# Fitting a nanobody to an acidic protein surface

A surface rich in glutamate poses a chemical problem. Its carboxylates are well hydrated, and a binder that covers them has to compensate for the water it displaces. The site considered here, on NADPH-dependent 7-cyano-7-deazaguanine reductase from Planctomycetota, mixed such acidic groups with nonpolar side chains.

Target sequence: MEKSKLSDSNHFRELLEVFENPSPTRNFTIQHHCPEFTSVCPKTGQPDYGTIIFTYVPDELCVELKSLKMYLQRFRNEGIFYEAVTNRIMDDFLAVVKPRQATVESRWTPRGGLNSNIIVQYPDVPLG

Starting nanobody (VHH): DVQLVESGGGLVQPGGSLRLSCAASGFTFSFHAMSWFRQAPGKEREFIGAIVRIGRATYYAVSEKGRFTISRDNSKNTLYLQMNSLRPEDTAVYYCAANRPYNALARPESYIYWGQGTLVTVSS

All structures and effects on binding were computed, and none has been tested by experiment. Residues are numbered sequentially along each chain, without an antibody numbering scheme. Every mutation was in the binder, and each candidate was made from and compared with the current lead, initially the starting nanobody.

## 1. Arg53Asn

Arg53, in the binder's CDR2 loop, met target Glu20 through a salt bridge, packing and a backbone hydrogen bond. Asparagine gave a predicted loss. No reliable pose emerged, but a short, neutral amide presumably could not replace the charge pairing.

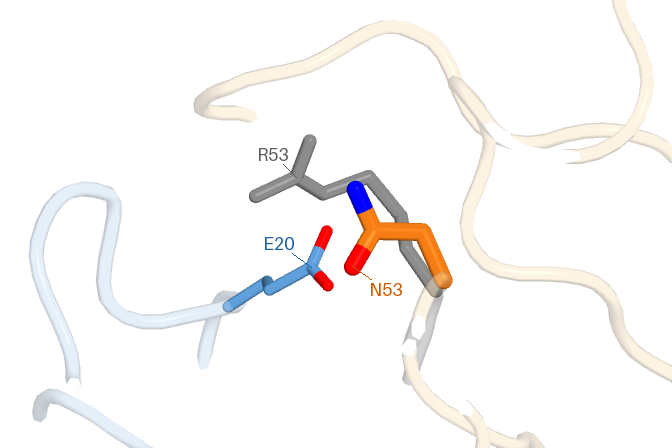
Arg53Asn near target Glu20, with the old side chain gray, the new one orange and the target blue. Only one of the repeated predictions is pictured each time, with dashes for its possible hydrogen bonds; the discussion ignores those that don't recur across predictions.

## 2. Val52Asn + Leu105Glu

Val52 in CDR2 rested against target Glu20, while Leu105 in CDR3 shared a backbone-to-backbone hydrogen bond with target Val18. The calculation strongly disfavored the pair and left its placement uncertain. Lost nonpolar packing or an added acid near an acidic surface could have been responsible.

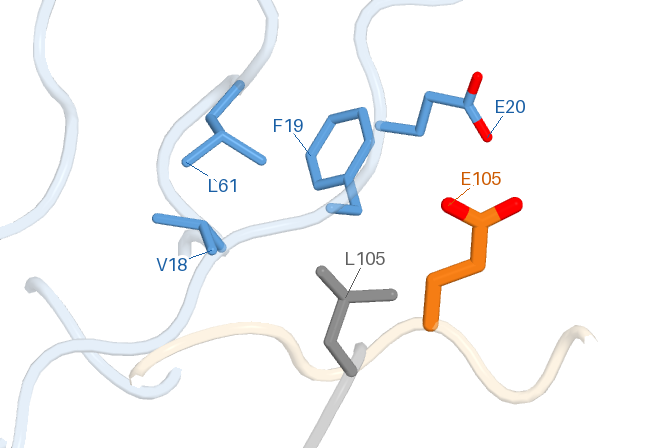
Leu105Glu with target Val18, Phe19, Glu20 and Leu61.

## 3. Arg53Ile

Isoleucine replaced the arginine paired with target Glu20. The predicted loss was large, and the complex could not be modeled reliably. Like asparagine, isoleucine lacked a positive charge, and its branched hydrocarbon probably made an even poorer neighbor for a carboxylate.

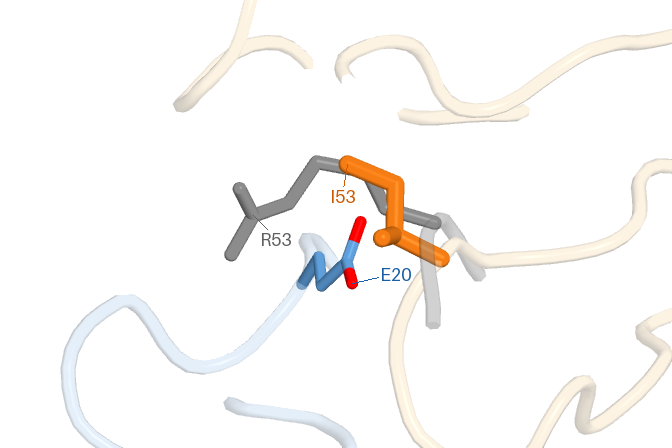
Arg53Ile beside target Glu20.

## 4. Ile54Pro + Arg107Asn

Ile54 in CDR2 only grazed target Glu20, whereas Arg107 in CDR3 lay against target Glu17 in a salt bridge. Together the mutations produced a large predicted loss, with no dependable pose. Proline may have distorted its loop, or the missing charge may have mattered more.

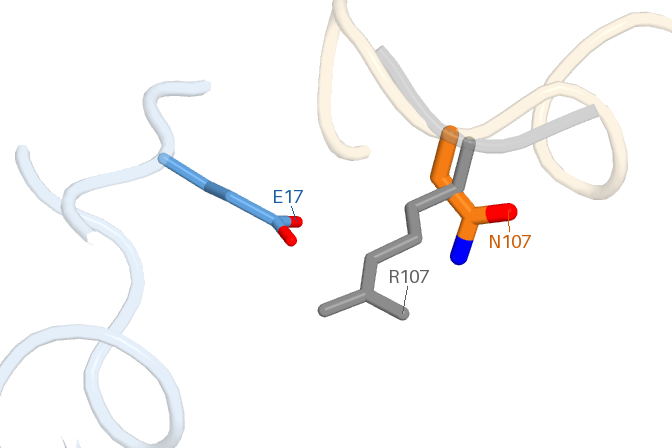
Arg107Asn beside target Glu17.

## 5. Ile54Ser

The isoleucine at the edge of target Glu20 became serine. This was strongly favored by the calculation and became the current lead.

Ser54 hydrogen-bonded to target Glu60. Binder Ala33 gained packing against target Glu20, as did binder Val52 against Glu60, although binder Ala57 lost its backbone hydrogen bond to Glu60. Removing a branched side chain may have let CDR2 settle differently, so the new bond was not necessarily the cause.

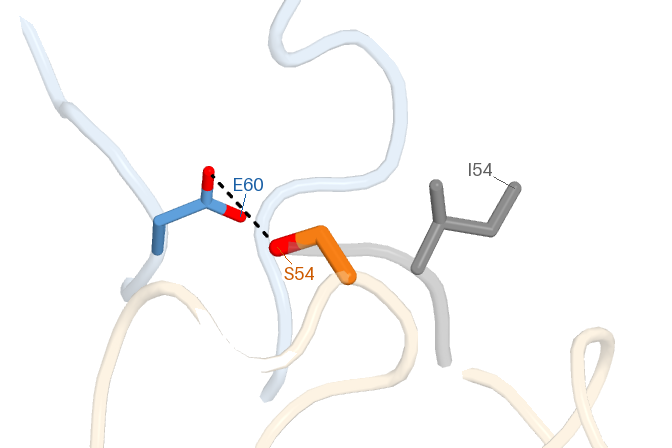
Ile54Ser beside target Glu60.

## 6. Tyr102Gly

Tyr102 in CDR3 leaned on target Pro22. Removing its side chain left the prediction essentially unchanged, and the current lead stayed. Glycine merely brushed target Phe19, suggesting that the ring's packing had contributed little overall.

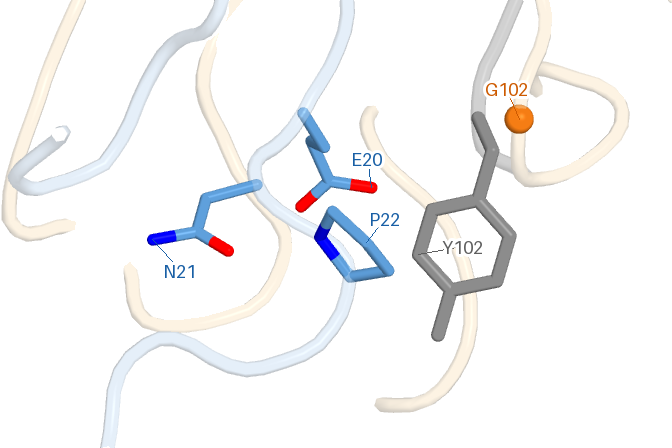
Tyr102Gly with target Glu20, Asn21 and Pro22.

## 7. Arg56Ile

Arg56 in CDR2 formed salt bridges with target Asp59 and Glu60 and packed against the latter, though it also lay near the target's positive Arg100. Isoleucine was disfavored by the calculation.

It still touched Glu60 but could not pair with either charge. The packing gained in candidate 5 disappeared, along with a backbone hydrogen bond from binder Thr58 to target Lys98. Arginine probably helped hold the surrounding interface in place.

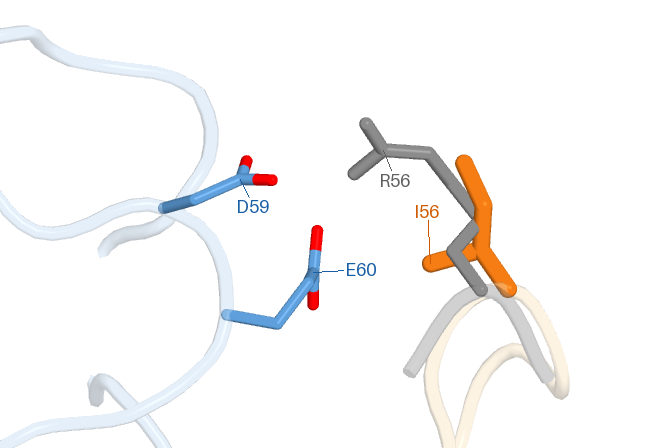
Arg56Ile with target Asp59 and Glu60.

## 8. Arg107Ala

The arginine paired with target Glu17 was trimmed to alanine. A predicted loss followed. Alanine made no lasting contact with the target, and this single mutation implied that arginine's reach and charge were useful here.

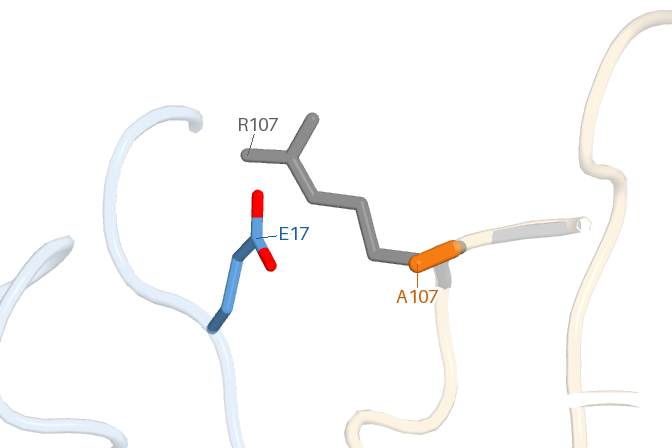
Arg107Ala beside target Glu17.

## 9. Asn103Val

Asn103 in CDR3 made only glancing contact with target Val18 and Phe19. Valine made no appreciable difference to the prediction and was not kept. It skimmed the same residues, apparently too lightly for its nonpolar character to count.

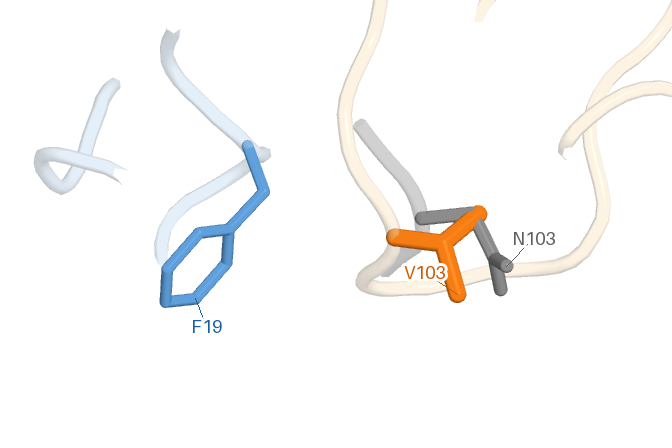
Asn103Val near target Phe19.

## 10. Ala104Glu + Arg107Tyr

Ala104 in CDR3 sat at the fringe of target Glu17, Val18 and Phe19, while Arg107 supplied the salt bridge to Glu17. This candidate was strongly disfavored by the calculation and could not be placed with confidence. Adding an acid while removing a positive charge plausibly turned attraction to Glu17 into repulsion, though each mutation's share remained unknown.

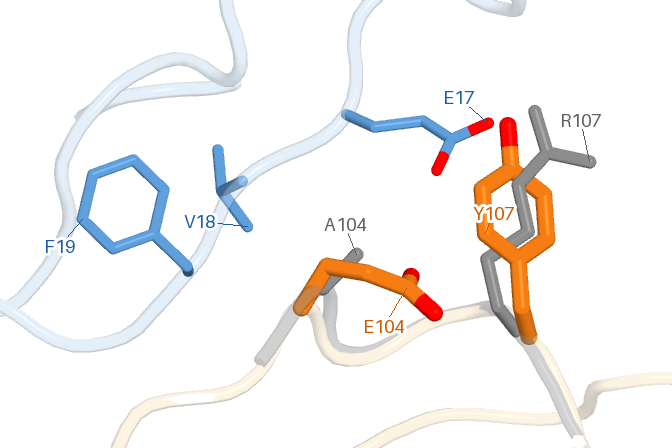
Ala104Glu + Arg107Tyr laid onto the earlier design's pose, with target Glu17, Val18 and Phe19.

## 11. Tyr102Gly + Ala106Arg

In CDR3, Tyr102 rested on target Pro22 and Ala106 scarcely reached target Glu17. The pair brought a predicted gain, and both mutations entered the current lead.

Gly102 had no persistent contact, but Arg106 packed against Glu17 and hydrogen-bonded to the backbone of target Glu14. Because Tyr102Gly alone had been neutral, the gain most likely came from arginine, whose long side chain could deliver a hydrogen-bond donor to this acidic stretch.

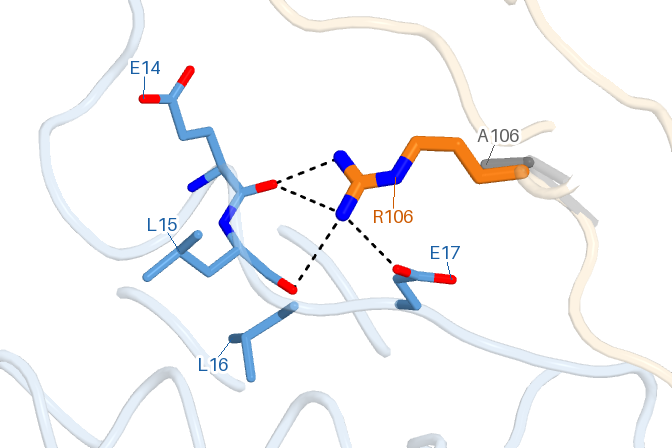
Ala106Arg with target Glu14, Leu15, Leu16 and Glu17.

## 12. Ala33His + Arg56Asn

Ala33 in CDR1 packed against target Glu20, and Arg56 held target Glu60 through packing and a salt bridge. The result was a large predicted loss without a trustworthy pose. Histidine may have crowded a small space while asparagine gave up the charge pairing, but the two effects could not be separated.

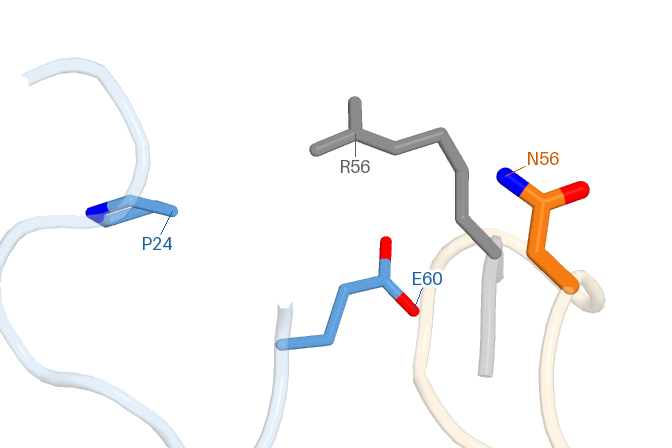
Arg56Asn with target Pro24 and Glu60.

## 13. Val52Thr

Val52, touching target Glu20 and Glu60, became the similarly shaped threonine. The calculation rated the two about equally, so valine stayed.

Thr52 hydrogen-bonded to Glu60 and packed against it and target Leu61. Binder Arg56 gained a salt bridge to target Asp59 and binder Ala57 met Leu61, while binder Arg53 lost a hydrogen bond to the backbone of target Asn21. These changes seemingly balanced out.

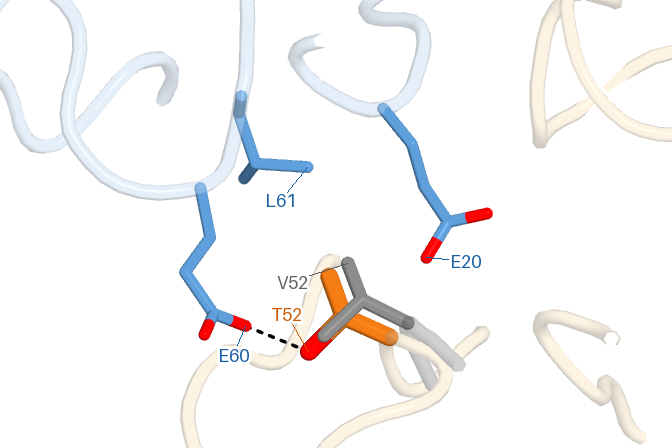
Val52Thr with target Glu20, Glu60 and Leu61.

## 14. Ala104Asn

Ala104 lightly touched target Glu17, Val18, Phe19 and Glu64. Asparagine was favored by the calculation and joined the current lead.

Asn104 hydrogen-bonded to Glu17, although binder Ser54 lost its bond to target Glu60. The neutral amide probably suited this spot because it could donate a hydrogen bond to a carboxylate, unlike the charged glutamate in candidate 10.

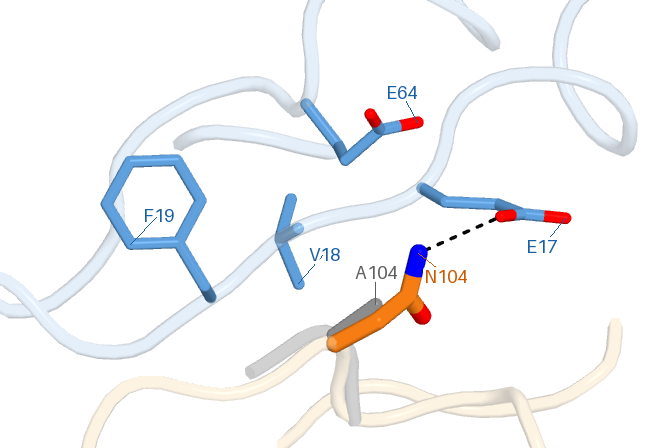
Ala104Asn with target Glu17, Val18, Phe19 and Glu64.

## 15. Arg53Tyr + Tyr59Phe

Arg53 paired with target Glu20. Tyr59, also in CDR2, hydrogen-bonded to the backbone of target Leu16 and lay against target Glu17, Val18 and Val96. Changing both led to a predicted loss.

Tyr53 kept the backbone hydrogen bond to Glu20 without the salt bridge. Phe59 retained only the contacts with the two valines, while binder Asn104 gained packing against Glu17. Either the missing charge or the missing hydroxyl could have explained the result.

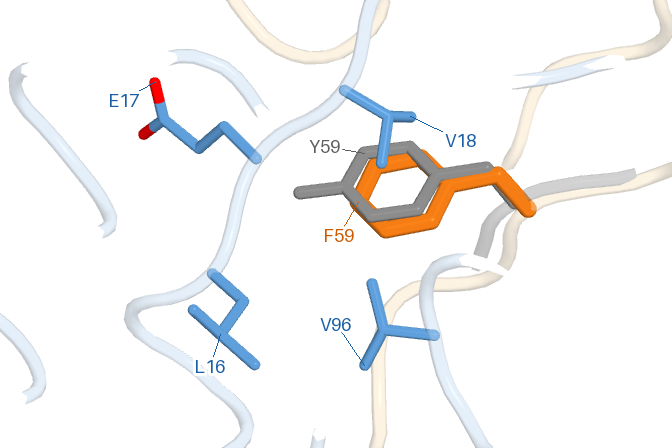
Tyr59Phe with target Leu16, Glu17, Val18 and Val96.

## 16. Arg53Asp + Tyr59His

The same residues, facing target Glu20 and the patch around target Val18, became aspartate and histidine. The calculation strongly disfavored them.

The binder shifted on the target. Asp53 preserved the backbone hydrogen bond but put a negative charge beside Glu20, and His59 kept only the Val18 contact. Repulsion and reduced packing together offered a likely explanation.

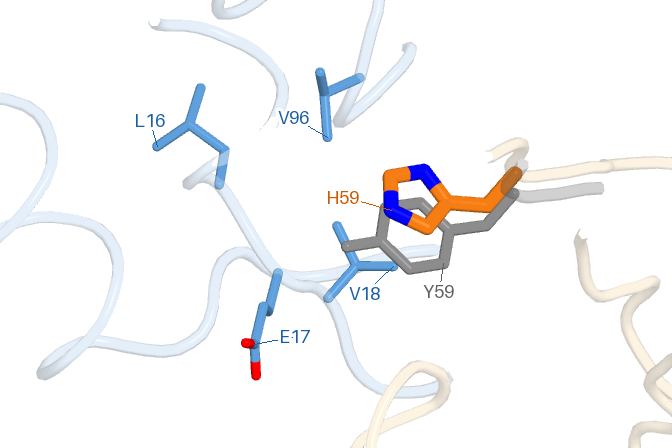
Tyr59His with target Leu16, Glu17, Val18 and Val96.

## 17. Phe31Ser

Phe31 in CDR1 had no sustained contact with the target. With serine the prediction stayed level, and the current lead was retained. Ser31 was equally uninvolved, and the hydrogen bond from binder Ser54 to target Glu60 returned without evident benefit.

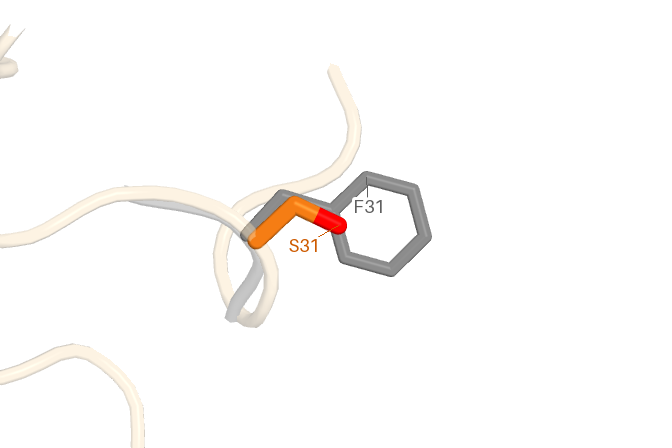
Phe31Ser, with no target residue near enough to be drawn.

## 18. Ser54Tyr

By this point Ser54 only grazed target Glu60. Tyrosine produced neither a predicted gain nor a loss and was not adopted.

Tyr54 made no stable contact. Binder Val52 lost its packing against Glu60, and binder Arg106 its hydrogen bond to target Glu14, so the contacts did not explain the tolerance. The earlier gain at position 54 may have owed more to removing isoleucine than to serine's size or hydrogen bond.

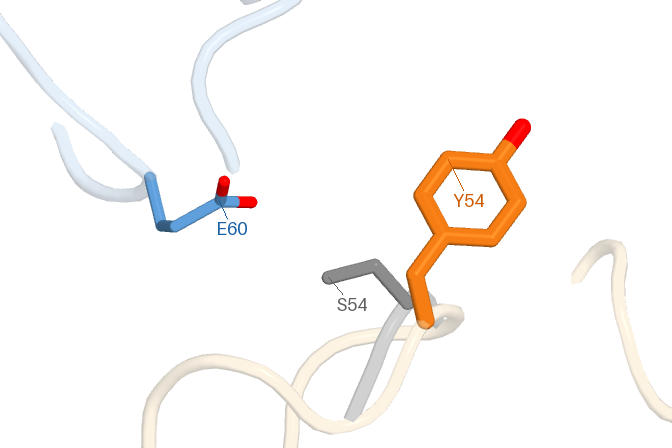
Ser54Tyr near target Glu60.

## What the predictions favored

Candidate 14 was the best design overall. It carried Ile54Ser + Tyr102Gly + Ala104Asn + Ala106Arg and showed a large predicted gain over the start, with a confidently modeled interface.

Final sequence: DVQLVESGGGLVQPGGSLRLSCAASGFTFSFHAMSWFRQAPGKEREFIGAIVRSGRATYYAVSEKGRFTISRDNSKNTLYLQMNSLRPEDTAVYYCAANRPGNNLRRPESYIYWGQGTLVTVSS

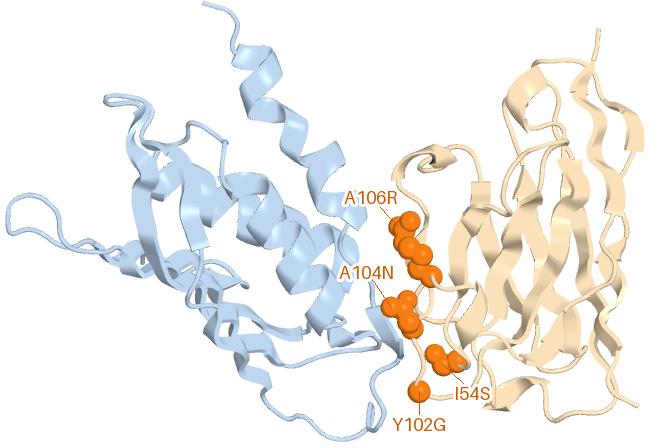
The final complex, with the target pale blue, the binder pale orange and side chains that differ from the start as orange spheres.

The predictions favored long, positive side chains facing the target's glutamates: binder Arg53 at Glu20, Arg56 at Glu60 and Arg107 at Glu17. They also rewarded further hydrogen-bond donors, with binder Asn104 reaching target Glu17 and Arg106 the backbone of target Glu14.

Binder Tyr59 and Leu105 combined packing against target Val18 with hydrogen bonds to the target's backbone, and the small Ala33 fitted against target Glu20. All three appeared worth keeping, although none was mutated alone. Binder position 52 accepted compact valine or threonine, position 54 did better without isoleucine, and positions 31, 102 and 103 tolerated the replacements tried.

The calculations argued chiefly against removing the salt-bridging arginines. They also suggested avoiding new acids at this interface, since every candidate that added one, always alongside another mutation, suffered a large predicted loss.